User: The target is a GGDEF domain-containing protein from Actinomycetes bacterium.

Target sequence: MKNITEIQNAIYFVNDGETDLLTGSMSPNLFNQFVRRDAELADRNGTKLAIISVKIKINELVPSEILDNQINTITSDVESLLIKLSFQLSKAIRQSDCLARTSKLGFWILVTYENINNLEVLISRILEKTSIPTVINFIPRSGNQTQLSWYENIDNSHFN

Starting nanobody, numbered sequentially: EVQLVESGGGLVQAGDSLRLSCTASGRTSNIRYMAWFRQAPGKEREFVSVIFWQYLFGDYADSVRGRFSISADSAKNTVYLQMNSLKPEDTAVYYCAVLEGRGGRDPFDPENYDHWGQGTQVTVSS

A model of the two together, with the target as the first chain:
Amino acid sequence: MKNITEIQNAIYFVNDGETDLLTGSMSPNLFNQFVRRDAELADRNGTKLAIISVKIKINELVPSEILDNQINTITSDVESLLIKLSFQLSKAIRQSDCLARTSKLGFWILVTYENINNLEVLISRILEKTSIPTVINFIPRSGNQTQLSWYENIDNSHFN
Amino acid sequence: EVQLVESGGGLVQAGDSLRLSCTASGRTSNIRYMAWFRQAPGKEREFVSVIFWQYLFGDYADSVRGRFSISADSAKNTVYLQMNSLKPEDTAVYYCAVLEGRGGRDPFDPENYDHWGQGTQVTVSS
Repeated sequence: MKNITEIQNAIYFVNDGETDLLTGSMSPNLFNQFVRRDAELADRNGTKLAIISVKIKINELVPSEILDNQINTITSDVESLLIKLSFQLSKAIRQSDCLARTSKLGFWILVTYENINNLEVLISRILEKTSIPTVINFIPRSGNQTQLSWYENIDNSHFN
Repeated sequence: EVQLVESGGGLVQAGDSLRLSCTASGRTSNIRYMAWFRQAPGKEREFVSVIFWQYLFGDYADSVRGRFSISADSAKNTVYLQMNSLKPEDTAVYYCAVLEGRGGRDPFDPENYDHWGQGTQVTVSS
């Protein structure tokens, strides 16, 4: 009898410094550079930034009981859903938005917005364009918040 | 338990570069931050650089920003500190440290770190 933690441990999560090798989305390294640049610009020109976190609801996709001989098949199925999700997200966001794979089950999207309604429209579009059960959170950047402090807030939101 | 092994220290000339490594072993699944601190003779331990492990995001003390670069190899549980344009004032013992868990503890404060390496000496001659 195996559990979801063993599936998560087996999921492929490797990048070449620029690109996630499973999904083709940005690596964390490249994403961090764009966040730094966009945050510095936002501090100068008043642009509003947010990160949208999208994670697969793995509990809704995996049987409650997992046999030892099912691990490889279930892992491969989840990896296929991650590839599909990455593609769907890339179609839902603008070319100026940055999509990165930041965890085994999830993605961060860096966006600019003018008001909360713009952000809500984008989130609705993401929900409409994705067919996979996901948890979506968004964390606006506060004022001139440091990148580390912003990332801490986003990371903490994953476990509430 | 997490064990940390530093390497890469040495004696160099001002203006030279050095690359420090720190490999974590044992129960590494709960690492939130890995950091470098340094201690010069007669001084308190001071923050140098930190990496937010999950996101590979690095940050730096003002005194080293632009000269030092922190990076990681997740497959090897190893963090690196690339130190360029070294100055005599960079002379110190450099320590690797790990902060575990999710408690909102300040990663710039050495008192918040759970595990420490034994240190590696860096000496920069003028």

Reply: Every structure and binding effect described here comes from computation, not measurement.

User: What happens on changing the binder's aspartate 106 to asparagine?

Reply: This mutation is predicted to diminish binding sharply, so the starting design remains the baseline. Asp106, in CDR3, has no stable contact with the target, yet with Asn106 the complex cannot be modelled reliably. The contacts don't explain this, though the charge may help shape the loop.

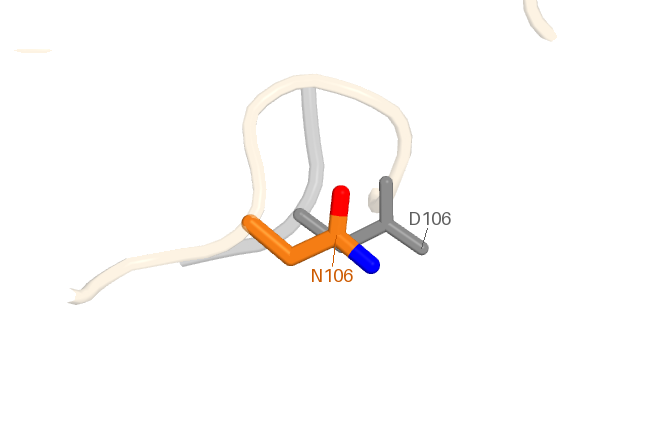
Aspartate 106 to asparagine, with the old side chain gray and the new one orange; target residues, blue in the close-ups, are too distant to appear. Dashes in these pictures mark polar contacts in a single prediction; the text counts only contacts that most of the models share.

User: What about tyrosine 33 to isoleucine, in CDR1?

Reply: Affinity is expected to be greatly reduced, and the baseline stays. Tyr33 hydrogen-bonds to the target's Glu152, whereas the Ile33 design finds no convincing binding position. Isoleucine lacks both the hydroxyl and the flat ring, so either loss could matter.

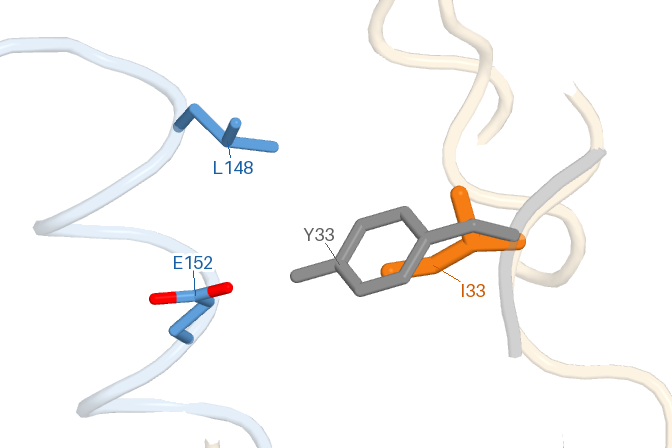
Tyrosine 33 to isoleucine, overlaid on the baseline pose near the target's Leu148 and Glu152.

User: And tyrosine 55 to phenylalanine, in CDR2?

Reply: It is computed to be highly unfavorable and is dropped. Tyr55 nestles against the target's Thr102, Trp108, Tyr151 and Asp155, hydrogen-bonds to Asp155, and bonds through its backbone to Asn32. Phe55 yields no dependable pose. Since only the hydroxyl is removed, its bond to Asp155 is probably important.

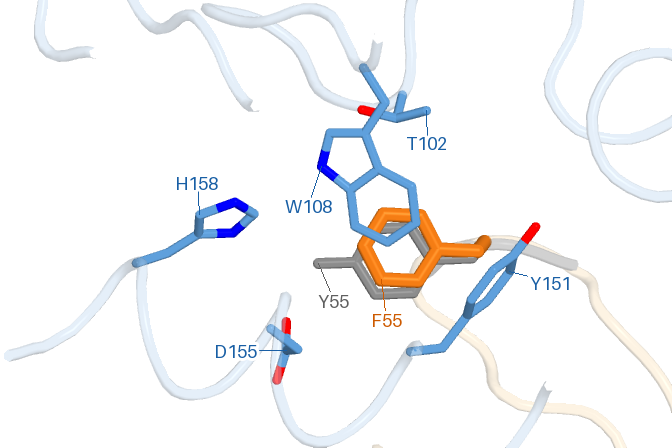
Tyrosine 55 to phenylalanine, overlaid among the target's Thr102, Trp108, Tyr151 and Asp155.

User: How does the neighboring mutation, leucine 56 to histidine, fare?

Reply: The design is expected to have much reduced affinity and is not kept. Leu56 makes a backbone hydrogen bond to the target's Asn32, while with His56 the binder's placement is uncertain. Histidine could make the same backbone bond, so that contact alone doesn't account for the result.

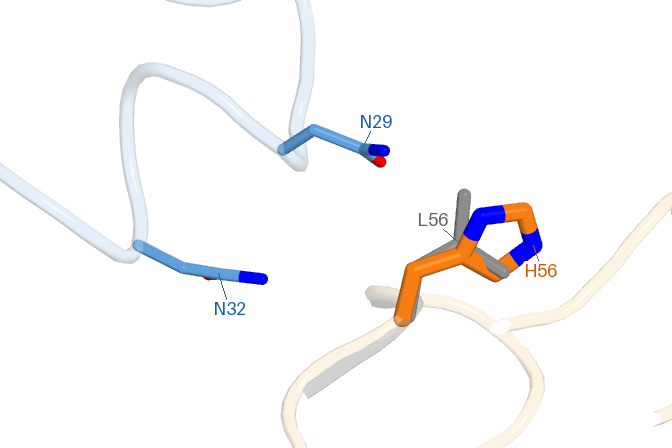
Leucine 56 to histidine, overlaid beside the target's Asn29 and Asn32.

User: What does phenylalanine 108 to leucine do in CDR3?

Reply: It is predicted to boost binding, and this design becomes the baseline. Phe108 rests against the target's Leu148, which the smaller Leu108 only grazes. The binder also loses Tyr33's hydrogen bond to Glu152 and Arg102's salt bridge with Asp155. These losses leave the gain unexplained.

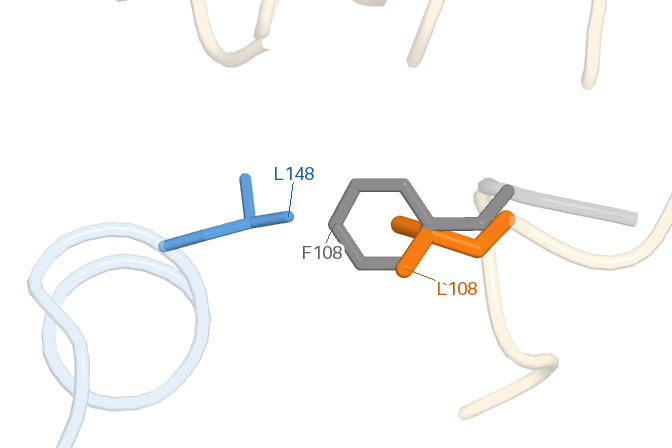
Phenylalanine 108 to leucine, next to the target's Leu148.

User: With Leu108 in place, what about phenylalanine 57 to valine?

Reply: This is computed to be unfavorable, so Phe57 stays. Its ring, in CDR2, lies against the target's Asn32 on one helix and Gln147, Leu148 and Tyr151 on another. Val57 loses Asn32, perhaps being too short to span both helices. The binder regains the Tyr33 hydrogen bond and Arg102 salt bridge, but they evidently don't compensate.

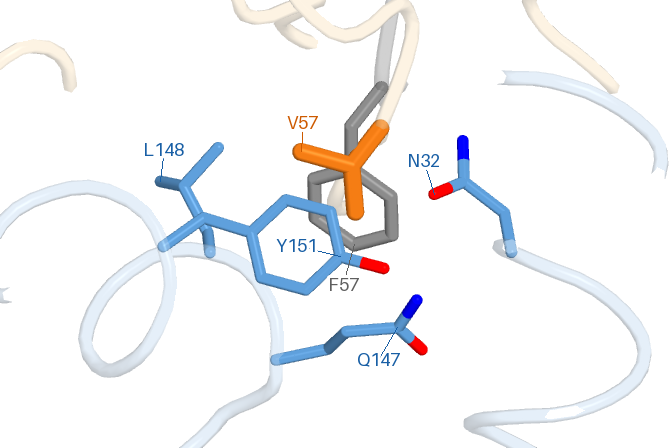
Valine replacing phenylalanine 57 among the target's Asn32, Gln147, Leu148 and Tyr151.

User: And valine 50 to tyrosine, also in CDR2?

Reply: Binding is predicted to diminish steeply, and the mutation is discarded. Val50 just brushes the target's Leu148, and Tyr50 gives no trustworthy complex. There may be too little room for a large ring beside that helix.

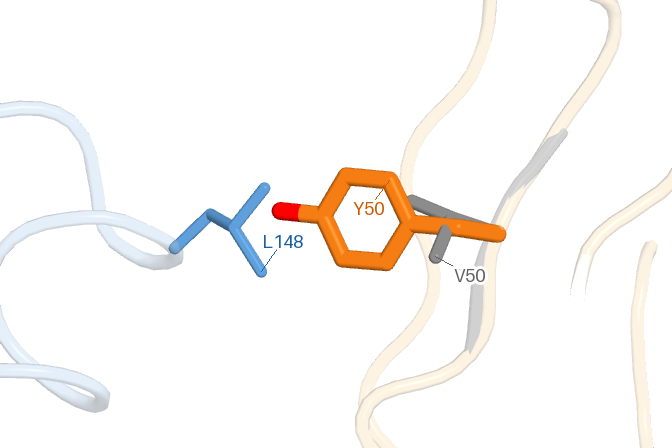
Valine 50 to tyrosine, overlaid near the target's Leu148.

User: What is the effect of tyrosine 55 to proline?

Reply: It is expected to reduce affinity severely, leaving the baseline as it is. No reliable pose emerges. Proline lacks the ring that fits against the target's Trp108 and Tyr151 and, like phenylalanine, offers no hydroxyl to Asp155. Its constrained backbone may also disturb the bond to Asn32.

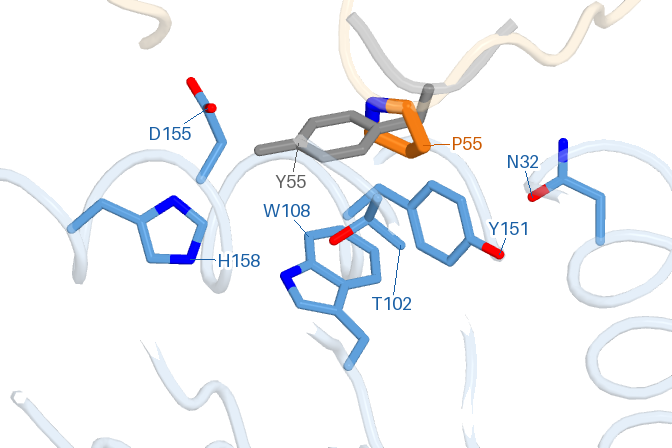
Tyrosine 55 to proline, overlaid with the target's Asn32, Thr102, Trp108, Tyr151 and Asp155.

User: How about arginine 32 to glutamate, in CDR1?

Reply: The charge reversal is computed to be strongly unfavorable and is not carried forward. In the baseline, the binder's Arg32 forms salt bridges with the target's Glu152 and Asp155 and hydrogen-bonds to Asn156. With Glu32 the binding arrangement is uncertain, plausibly because the acidic patch repels it.

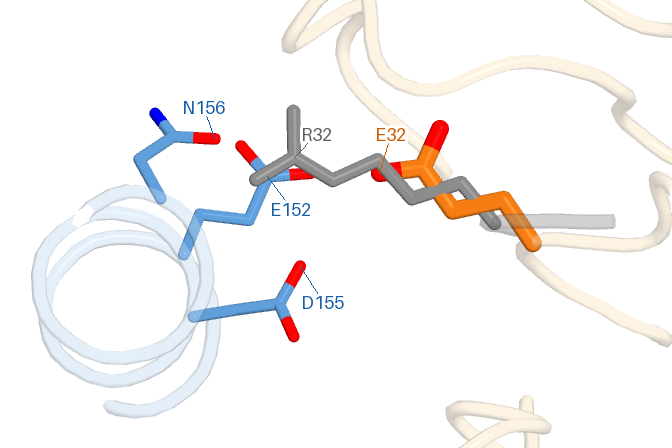
Arginine 32 to glutamate, by the target's Glu152, Asp155 and Asn156.

User: What happens with phenylalanine 57 to isoleucine?

Reply: Affinity is expected to be reduced, so the baseline holds. Ile57 keeps phenylalanine's partners on the target: Asn32, Gln147, Leu148 and Tyr151. Elsewhere, the binder's Tyr33 gains contact with Leu148 and its bond to Glu152, and Arg102 regains its salt bridge. The contacts show no reason for the decline, but isoleucine, like valine, branches close to the backbone and may fit awkwardly.

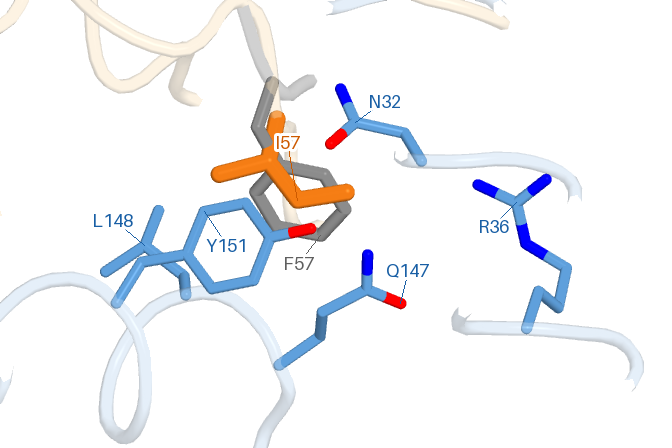
Phenylalanine 57 to isoleucine, with the target's Asn32, Arg36, Gln147, Leu148 and Tyr151.

User: And phenylalanine 57 to aspartate?

Reply: This one is predicted to diminish binding drastically and is set aside. Phenylalanine's packing gives way to a design with no clear pose. A short, charged side chain is probably costly to bury against the target's Leu148 and Tyr151.

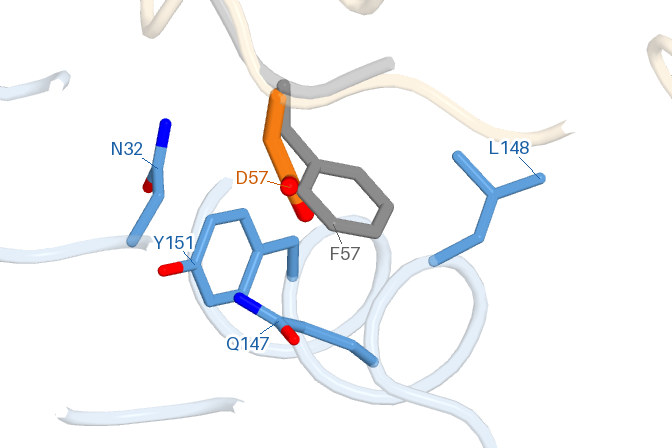
Aspartate replacing phenylalanine 57, overlaid near the target's Asn32, Gln147, Leu148 and Tyr151.

User: What about tyrosine 33 to phenylalanine?

Reply: The mutation is expected to enhance affinity and joins Leu108 in the baseline. Tyr33 by now only skims the target's Leu148 and Glu152, whereas Phe33 sits against Glu152. The gain comes despite the binder's Arg32 losing its salt bridge with Glu152 and Phe52 losing its packing against Leu148. Taken with isoleucine's result in the starting design, this suggests that the ring matters more than the hydroxyl here.

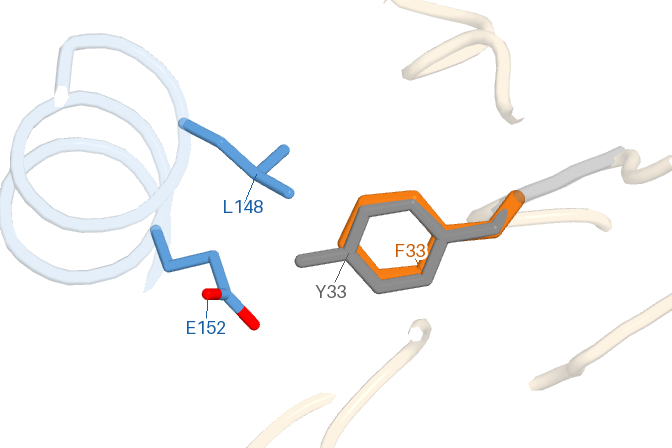
Tyrosine 33 to phenylalanine, beside the target's Leu148 and Glu152.

User: How do phenylalanine 57 to leucine and glycine 103 to aspartate do together?

Reply: The pair is predicted to boost binding, and both enter the baseline. Leu57 keeps the packing against the target's Asn32, Gln147, Leu148 and Tyr151. In CDR3, Gly103 lightly touches the target's Asn156, while Asp103 has no lasting contact. The binder's Phe52 returns to Leu148, and Arg102 again pairs with Asp155. Leucine branches farther out than valine or isoleucine and may fit better, but neither mutation appears alone, so the credit cannot be assigned.

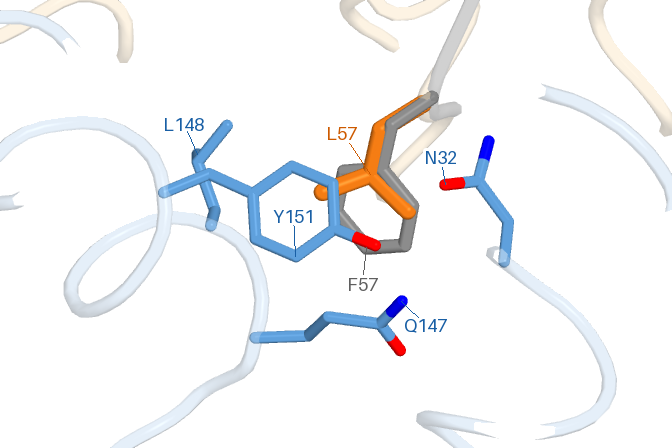
Phenylalanine 57 to leucine, among the target's Asn32, Gln147, Leu148 and Tyr151.

User: What about aspartate 59 to isoleucine with leucine 108 to phenylalanine?

Reply: Together they are computed to be very unfavorable, and neither is kept. The binder's Asp59, in CDR2, and Leu108 each make only glancing contact with the target's Leu148, and the new design cannot be placed with confidence. Restoring Phe108 undoes an earlier predicted gain, and Ile59 removes a charge, but their effects cannot be separated.

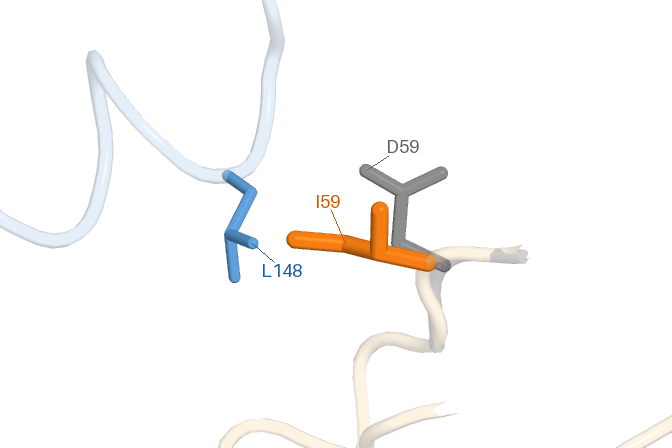
Aspartate 59 to isoleucine, overlaid near the target's Leu148.

User: And phenylalanine 52 to arginine with tyrosine 55 to glutamate?

Reply: A large reduction in affinity is expected, so the baseline stands. Phe52 lies along the target's Leu148, Tyr151, Glu152 and Asp155, while Tyr55 adds packing and hydrogen bonds. With both CDR2 rings replaced by charges, no credible pose remains. Glu55 may repel Asp155, and Arg52 may cover the helix poorly, though either could be responsible.

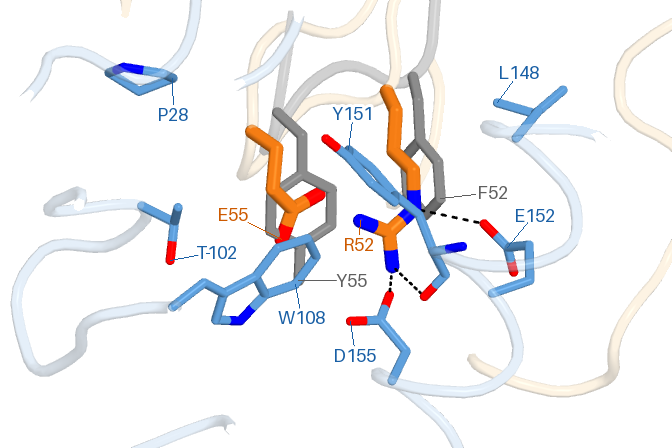
Phenylalanine 52 to arginine and tyrosine 55 to glutamate, with the target's Thr102, Trp108, Leu148, Tyr151, Glu152 and Asp155.

User: Which design comes out best overall?

Reply: The one carrying Phe33, Leu57, Asp103 and Leu108. Together these are predicted to boost binding greatly over the start, with a confidently modelled interface.

Its sequence: EVQLVESGGGLVQAGDSLRLSCTASGRTSNIRFMAWFRQAPGKEREFVSVIFWQYLLGDYADSVRGRFSISADSAKNTVYLQMNSLKPEDTAVYYCAVLEGRDGRDPLDPENYDHWGQGTQVTVSS

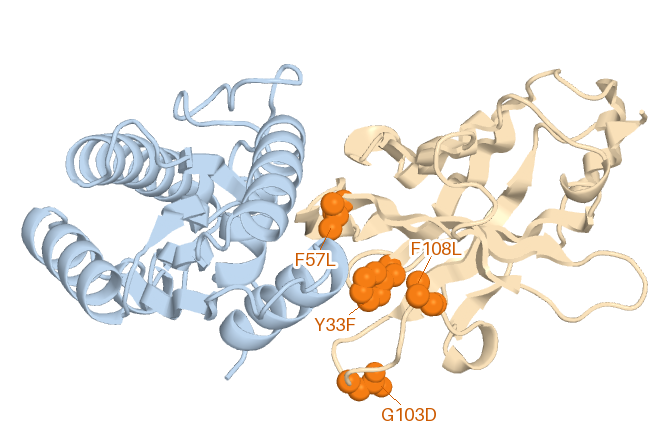
The final complex, with the target pale blue, the binder pale orange and the side chains that differ from the start as orange spheres.

User: What does this target want from a binder?

Reply: The predictions favor covering the target's helix from Gln147 to Phe159 with hydrophobic side chains and meeting its Asp155 with polar ones. CDR2 carries much of the interface. The binder's Phe52 lies along that helix, Gln54 hydrogen-bonds to the backbone of the target's Thr102, and Tyr55 supplies both a ring and a hydroxyl. Binder position 57 suits leucine, seen only alongside Asp103, or phenylalanine, and position 33 suits phenylalanine. The binder's Arg32 and Arg102 offer positive charge to Asp155, and also reach the target's Asn156 and Phe159, respectively.

On the binder, the predictions argue against replacing Tyr55, putting an acid at 32 or 57, using valine or isoleucine at 57 or isoleucine at 33, and adding a bulky ring at 50. They also favor keeping Leu56, Asp106 and Leu108, whose contacts reveal little about why they matter.